Reading the interface of a minibinder for Group-specific protein

The starting design is a 72-residue minibinder that lays two helices across a largely helical face of its target, Group-specific protein. All structures and binding effects here are computed, so experiments might show something different.

Target sequence, possibly one domain of the protein: MQYNVLEQLIKSLSALSPEKKREIVAVDLHDIYESAERFEKILENIMDSQHSKEDLIDALIEVEIELDHINWHYKSLKKKLKILMKD

Starting design: MSKRQRKKLDKYLRQIIEFAATVVTKGGASAAAKELVKNAREYVDPLKGVLDPDAVSEMYRKIDELERILAQ

Backbone model:
């Protein structure tokens, strides 16, 4: 997980008001971004080499962890966006 | 849950907590820090009966510490 991405997202969302809305939205976007990046790496590993059944099950467990993490943040973000649109 | 799954989740939760700690320590993003610490607790809570008790205790100790810092 990378602080620089979170910091950049907070800055990029500067138009959102009040400032704490920027930060809490940026947290969800950052965590989704990081999980998506790890998800991509897991798939690249699966595709790049030959694996035992145990290694493939291991990789799929990691996929599930990342997708559950993304889903959690999607639900969180959806609620925050609803609030932003109400003004 | 398998021993392998528990090990992966333990590592994952520790990384979430350490990132929250980084943002708390850096300052300047107070609401993000609070959100990250809240998220860390919400991630640990459903897994406390599944993971190693000593690991869970350590995770809560760290989360509690971060909450204390943020409350000041």
């Amino acid at each position: 997980m990378q602080y620089n991405v979170l910091e950049q997202l907070i800055k990029s969302l500067s138009a959102l008001s009040p400032e704490k809305k920027r930060e809490i939205v940026a947290v969800d976007l950052h965590d989704i971004y990081e999980s998506a990046e790890r998800f991509e790496k897991i798939l690249e590993n699966i595709m790049d080499s030959q694996h035992s059944k145990e290694d493939l099950i291991d990789a799929l467990i990691e996929v599930e962890i990342e997708l559950d993490h993304i889903n959690w943040h999607y639900k969180s973000l959806k609620k925050k966006l609803k609030i932003l649109m109400k003004d | 849950m398998s021993k392998r799954q528990r090990k992966k989740l333990d590592k994952y939760l520790r990384q979430i907590i350490e990132f929250a700690a980084t943002v708390v320590t850096k300052g300047g993003a107070s609401a993000a820090a609070k959100e990250l610490v809240k998220n860390a607790r919400e991630y640990v809570d459903p897994l406390k009966g599944v993971l190693d008790p000593d690991a869970v205790s350590e995770m809560y100790r760290k989360i509690d510490e971060l909450e204390r810092i943020l409350a000041q």

On the binder's first helix, Arg4 and Lys8 form salt bridges with the target's Glu54, Asp58 and Glu62. Further along, binder Tyr12 enters a polar patch, while Phe19, Val23 and Lys26 cover the target's N-terminal end. The second helix runs from the target's Lys20 and Glu23 past Val27 to Trp72 and His69. Each variant is compared with the parent sequence, the best design up to that point, and its mutations are carried forward only if it improves on that parent.

1. What does methionine in place of Tyr43 do? It is predicted to be strongly deleterious. Binder Tyr43, on the second helix, rests against the target's His69 and Trp72. Losing an aromatic ring beside those rings may be costly in this parent, but the model cannot place the variant reliably, so its contacts are unknown.

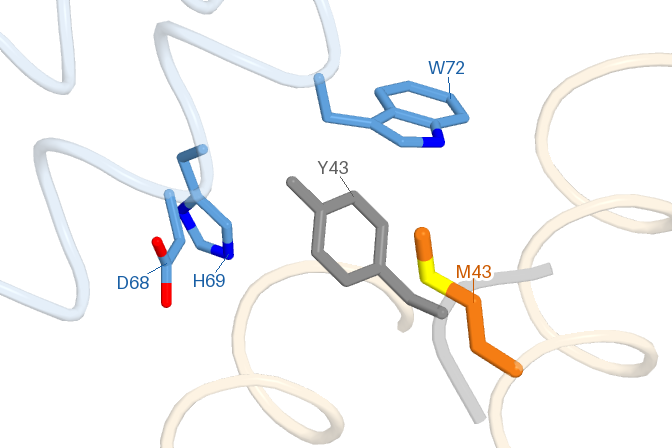
Methionine in place of Tyr43 near target Asp68, His69 and Trp72, with the old side chain in gray, the new one in orange and target residues in blue. In every panel, a dashed line is a polar contact in that particular model; the text follows the consensus of the predictions, so the two can differ.

2. What about tyrosine in place of Arg4, with leucine in place of Asn39? Predicted affinity falls sharply. In the parent, binder Arg4 pairs with the target's Glu54 and Asp58, and binder Asn39 touches target Trp72. The variant has no dependable modelled position. Removing a positive charge from an acidic patch is a plausible cost, though either mutation could be responsible.

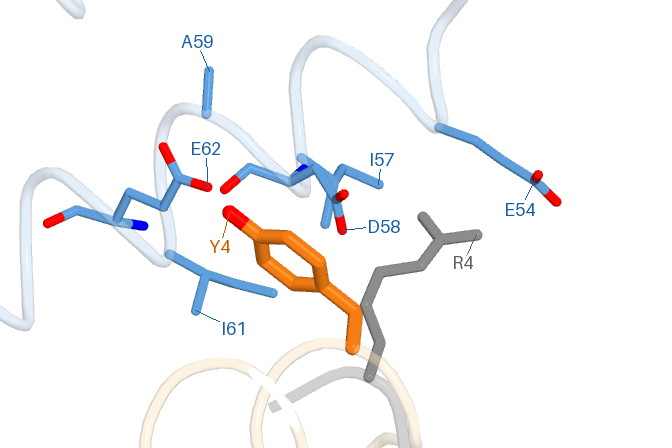
Tyrosine in place of Arg4, laid onto the parent's pose near target Glu54, Asp58 and Ile61.

3. How does phenylalanine in place of Gln5 fare? The mutation is predicted to be neutral. Glutamine at this first-helix position touches target Ile61, and the ring also reaches Glu64 and Ile65. However, binder Leu9 loses target Ile65 and binder Glu42 loses target Trp72, which may cancel the gain.

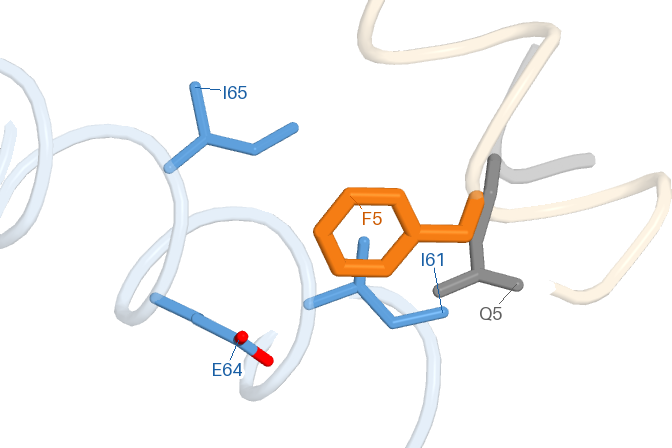
Phenylalanine in place of Gln5, with target Ile61, Glu64 and Ile65.

4. What follows from aspartate in place of Glu35? The variant is far less likely to bind, by the model. From the second helix, Glu35 lies along the target's Ile24 and Val27 and forms a salt bridge with Lys80, close to the like-charged Asp28. Aspartate keeps the charge but is one carbon shorter, so it may cover the nonpolar pair poorly. There is no trustworthy structure to check this against.

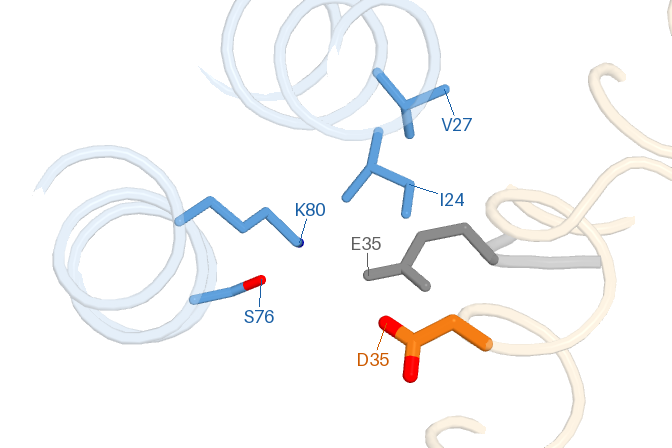
Aspartate in place of Glu35, with target Ile24, Val27 and Lys80.

5. What does glutamate in place of Gln15 do? Predicted affinity rises, and Glu15 joins the parent sequence. Binder Gln15, on the first helix, only grazes target Met1, and the glutamate has no consistent partner on the target. The contacts do not explain the gain.

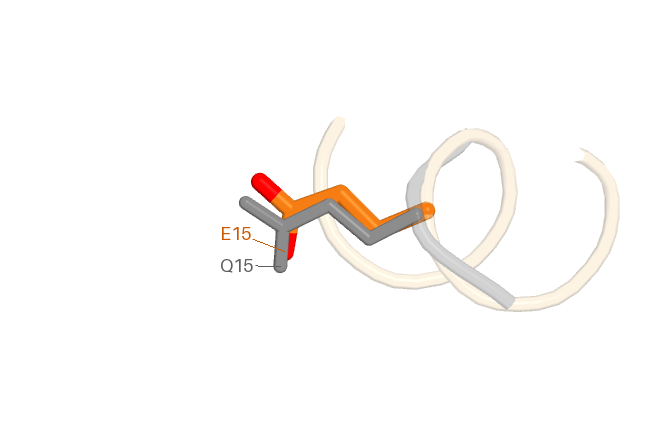
Glutamate in place of Gln15, with no target residue near enough to draw.

6. How about histidine in place of Tyr12, with valine in place of Ala32? The modelled interaction gets much weaker. Binder Tyr12 hydrogen-bonds to the target's Ser35, Arg38, Glu66 and His69, while the backbone of binder Ala32 bonds to target Glu23. Histidine may be too short for that network, or branched valine may disturb the second helix. Without a reliable placement or separate variants, the cause stays open.

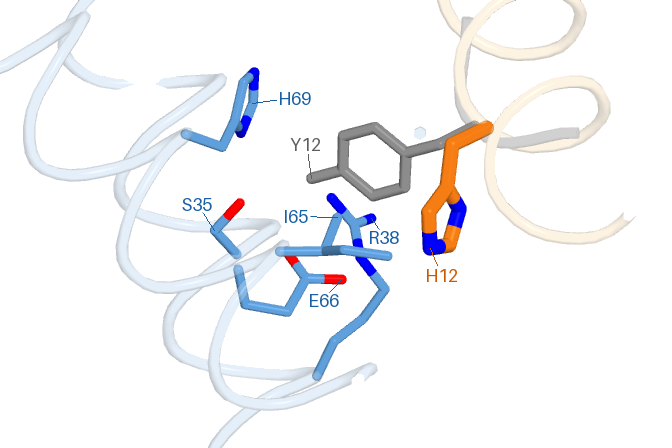
Histidine in place of Tyr12, laid onto the parent's pose near target Ser35, Arg38, Glu66 and His69.

7. What happens with glutamate in place of Tyr12? This is predicted to be very harmful. The tyrosine's hydrogen bonds disappear, along with its packing against the target's Ile65, Glu66 and His69, and binder Lys8 no longer rests on target Asp58. The new carboxylate sits near target Glu66, so repulsion probably adds to the loss.

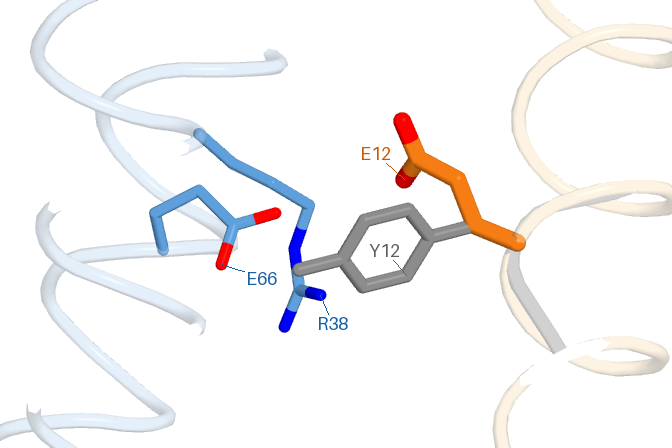
Glutamate in place of Tyr12 near target Arg38 and Glu66, with the parent laid onto the variant's pose.

8. What of asparagine in place of Phe19, with tryptophan in place of Glu35? Predicted affinity falls steeply. Binder Phe19 nestles among the target's Met1, Gln2, Tyr3, Leu6 and His30, a site that a small polar side chain would probably fill poorly. Tryptophan adds bulk and cannot keep the salt bridge to target Lys80. The model finds no convincing arrangement, and the two effects cannot be separated.

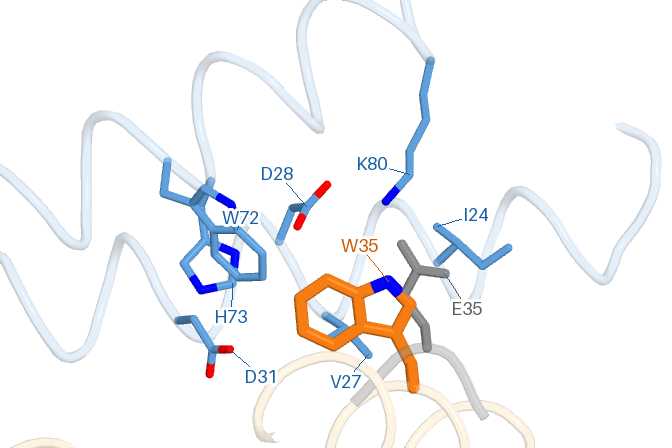
Tryptophan in place of Glu35, with target Ile24, Val27, Trp72 and Lys80.

9. What comes of arginine in place of Tyr12, with methionine in place of Tyr43? The pair is predicted to be beneficial, and both enter the parent sequence. Binder Arg12 keeps a hydrogen bond to target Ser35 and forms salt bridges with Glu34 and Glu66, though it lies near the positive Arg38. Binder Glu15 now pairs with that target arginine, perhaps easing the repulsion. Binder Met43 retains the target's His69 and Trp72 and adds His73. Elsewhere, binder Ile16 meets target His69, while binder Arg4 loses some packing against target Asp58. Methionine alone is predicted to be harmful in variant 1, so its effect seems to depend on the surrounding sequence, and neither mutation can take sole credit.

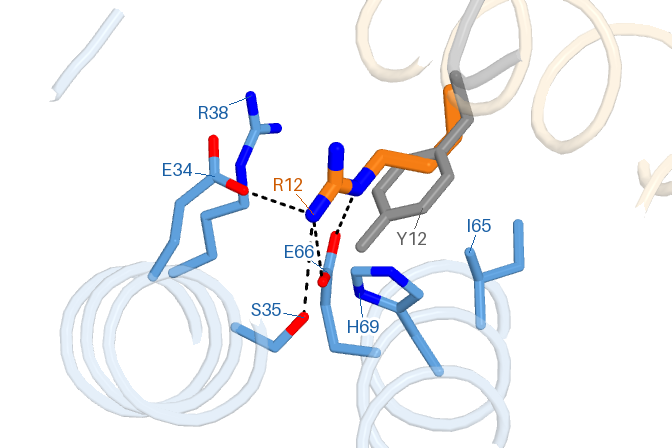
Arginine in place of Tyr12, with target Glu34, Ser35, Arg38 and Glu66.

10. How do leucine in place of Ala29 and isoleucine in place of Glu35 fare? Together they are predicted to be harmless, with no gain. In the binder's loop, Ala29 hardly reaches the target, whereas leucine meets its Tyr3, Leu6, Glu7 and Ile10. Binder Ile35 keeps the target's Ile24 and Val27 and adds Glu23, but gives up the Lys80 salt bridge. The backbone bond from binder Ala31 to target Glu23 also goes. New packing may be balancing lost polar contacts.

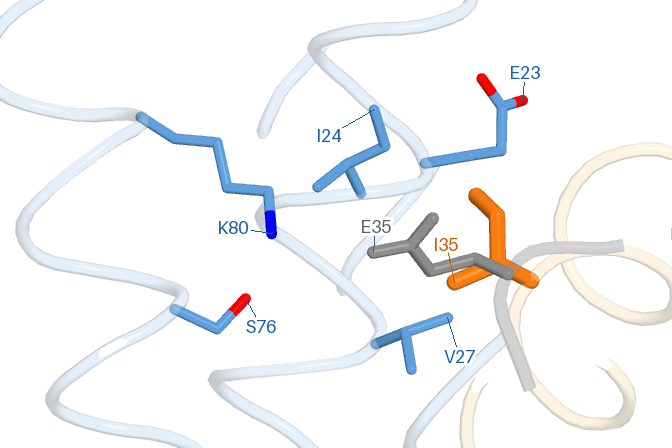
Isoleucine in place of Glu35, with target Glu23, Ile24, Val27 and Lys80.

11. What about phenylalanine in place of both Gln5 and Glu35? By the model, binding becomes much less likely. Binder Phe5 keeps target Ile61 and adds Ile65. Binder Phe35 stays on the target's Ile24 and Val27, but loses Lys80 and lies against Asp28. Contact with target His73 passes from binder Met43 to Asn39. Trading a salt bridge for a ring beside a carboxylate may be unfavorable, but these modest shifts do not clearly account for so large a fall.

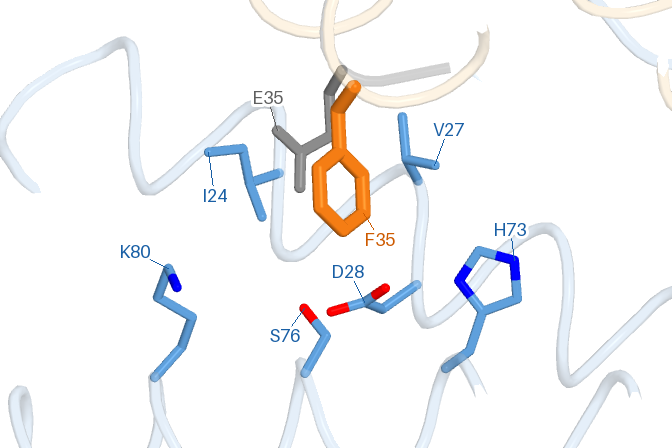
Phenylalanine in place of Glu35, with target Ile24, Val27, Asp28 and Lys80.

12. What do threonine in place of Arg12 and valine in place of Leu36 do? The modelled interaction weakens greatly. Binder Thr12 touches only target Ile65, leaving Glu34, Ser35 and Glu66 behind, and the bridge from binder Glu15 to target Arg38 breaks. Valine touches target Val27, as leucine does. The contacts suggest position 12 is the larger cost, although the variant does not isolate it.

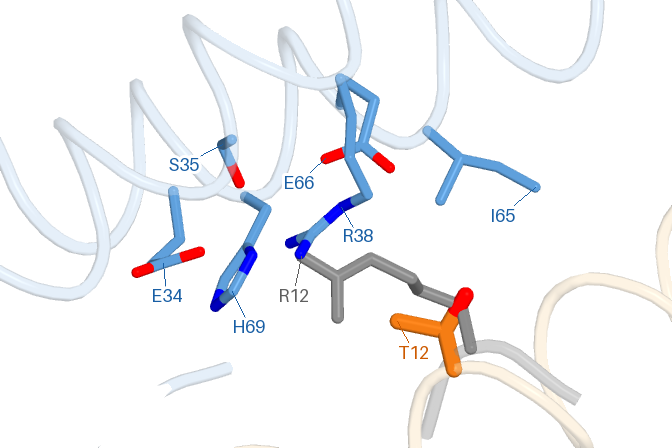
Threonine in place of Arg12, with target Glu34, Ser35, Ile65 and Glu66.

13. How does phenylalanine in place of Leu9 fare? It is predicted to be highly deleterious. Binder Leu9, on the first helix, sits against target Ile65, whereas phenylalanine makes no lasting contact with the target. Both are hydrophobic, so the size or rigid shape of the ring is the likely difficulty.

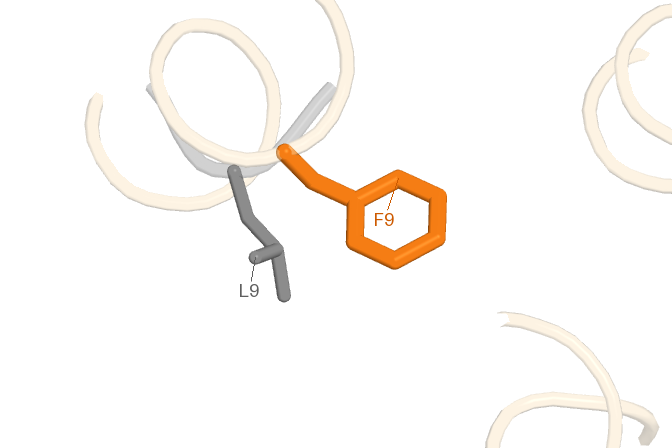
Phenylalanine in place of Leu9, with the parent laid onto the variant's pose and no target residue near enough to draw.

14. What happens with tyrosine in place of Ala31 and phenylalanine in place of Glu35? Predicted affinity stays about level. Binder Tyr31 preserves alanine's contacts with the target's Lys20 and Glu23. Binder Phe35 loses target Lys80, keeps Ile24 and Val27, and this time reaches Trp72 and Ser76. The first helix gains contacts with the target's Asp55, Asp58 and Ile61, while binder Lys8 leaves Ile61 and binder Met43 leaves target Trp72 and His73. Set beside variant 11, this suggests that tolerance of a ring at position 35 depends on the accompanying mutation.

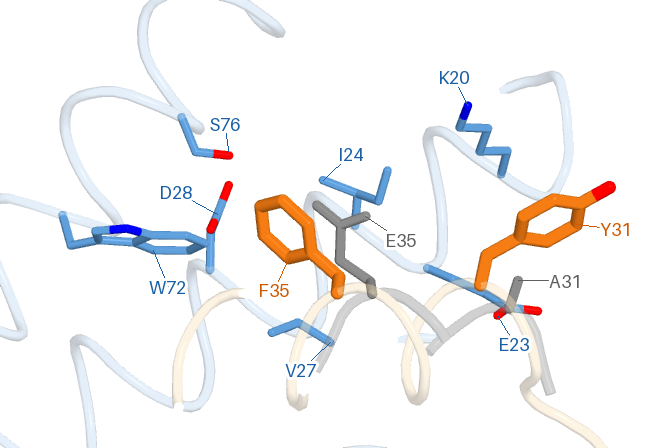
Tyrosine in place of Ala31 and phenylalanine in place of Glu35, with target Lys20, Glu23, Ile24, Val27 and Trp72.

15. What of aspartate in place of Glu15, with valine in place of Lys26? The combination is predicted to be neutral. The shorter acid only brushes target Arg38 and loses the salt bridge, while valine keeps lysine's contact with target Tyr3. That bridge therefore appears dispensable, at least in this pairing.

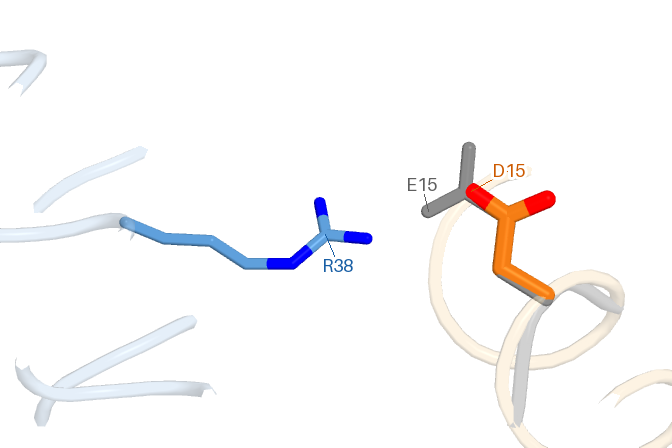
Aspartate in place of Glu15, with target Arg38.

16. What follows from lysine in place of Phe19 and leucine in place of Glu35? Predicted affinity falls a long way. Binder Lys19 leaves the ring's site around target Tyr3, Leu6 and His30 to pair with Glu34, near the like-charged Arg38. Binder Val23 loses target Leu6, and binder Arg12 loses its bond to target Ser35. Leucine keeps the target's Ile24 and Val27 without the Lys80 bridge. Since variants 10 and 14 tolerate losing that bridge, the missing ring is the likelier cause, though it is never removed alone.

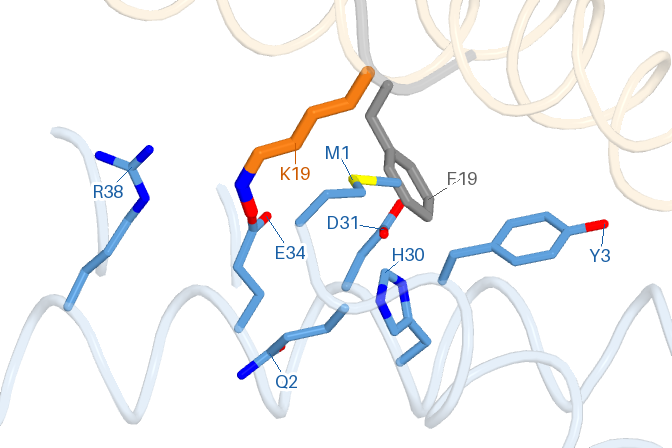
Lysine in place of Phe19, with target Tyr3, His30, Glu34 and Arg38.

The best design overall is variant 9, which carries arginine in place of Tyr12, glutamate in place of Gln15 and methionine in place of Tyr43. Its modelled interaction is much stronger than that of the starting design, and its interface is predicted with confidence.

Final design: MSKRQRKKLDKRLREIIEFAATVVTKGGASAAAKELVKNAREMVDPLKGVLDPDAVSEMYRKIDELERILAQ

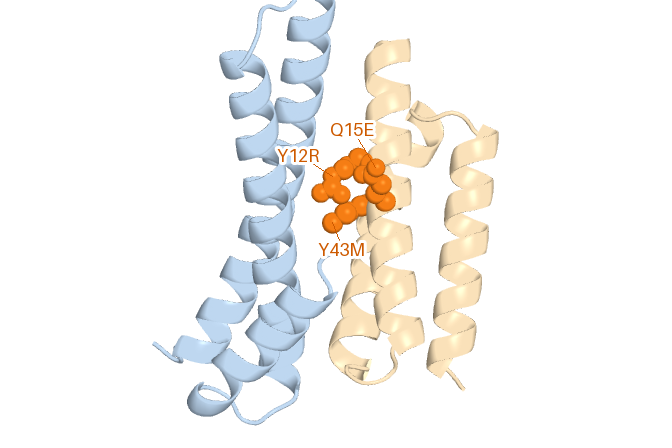
The whole final complex, with the target in pale blue, the binder in pale orange and the changed side chains Arg12, Glu15 and Met43 as orange spheres.

For this target, the predictions favor a long, hydrogen-bonding side chain at binder position 12, with arginine reaching the target's Glu34, Ser35 and Glu66 in the best design, and an acid nearby at binder position 15. They favor keeping leucine at position 9 against target Ile65. Paired mutations point, less firmly, to an aromatic ring at position 19 against the target's N-terminal end and a positive charge at position 4 beside target Asp58.

On the binder's second helix, position 35 appears to need enough side chain to cover target Ile24 and Val27. Glutamate serves, and isoleucine or phenylalanine is tolerated in some combinations. Position 43 should lie against target His69 and Trp72, using tyrosine or, in the company of binder Arg12 and Glu15, methionine. The predictions argue against acidic or short residues at binder position 12, phenylalanine at 9, aspartate at 35 and probably polar residues at 19. Extra bulk at binder positions 5, 29 and 31 brings no predicted gain in the variants that carry it.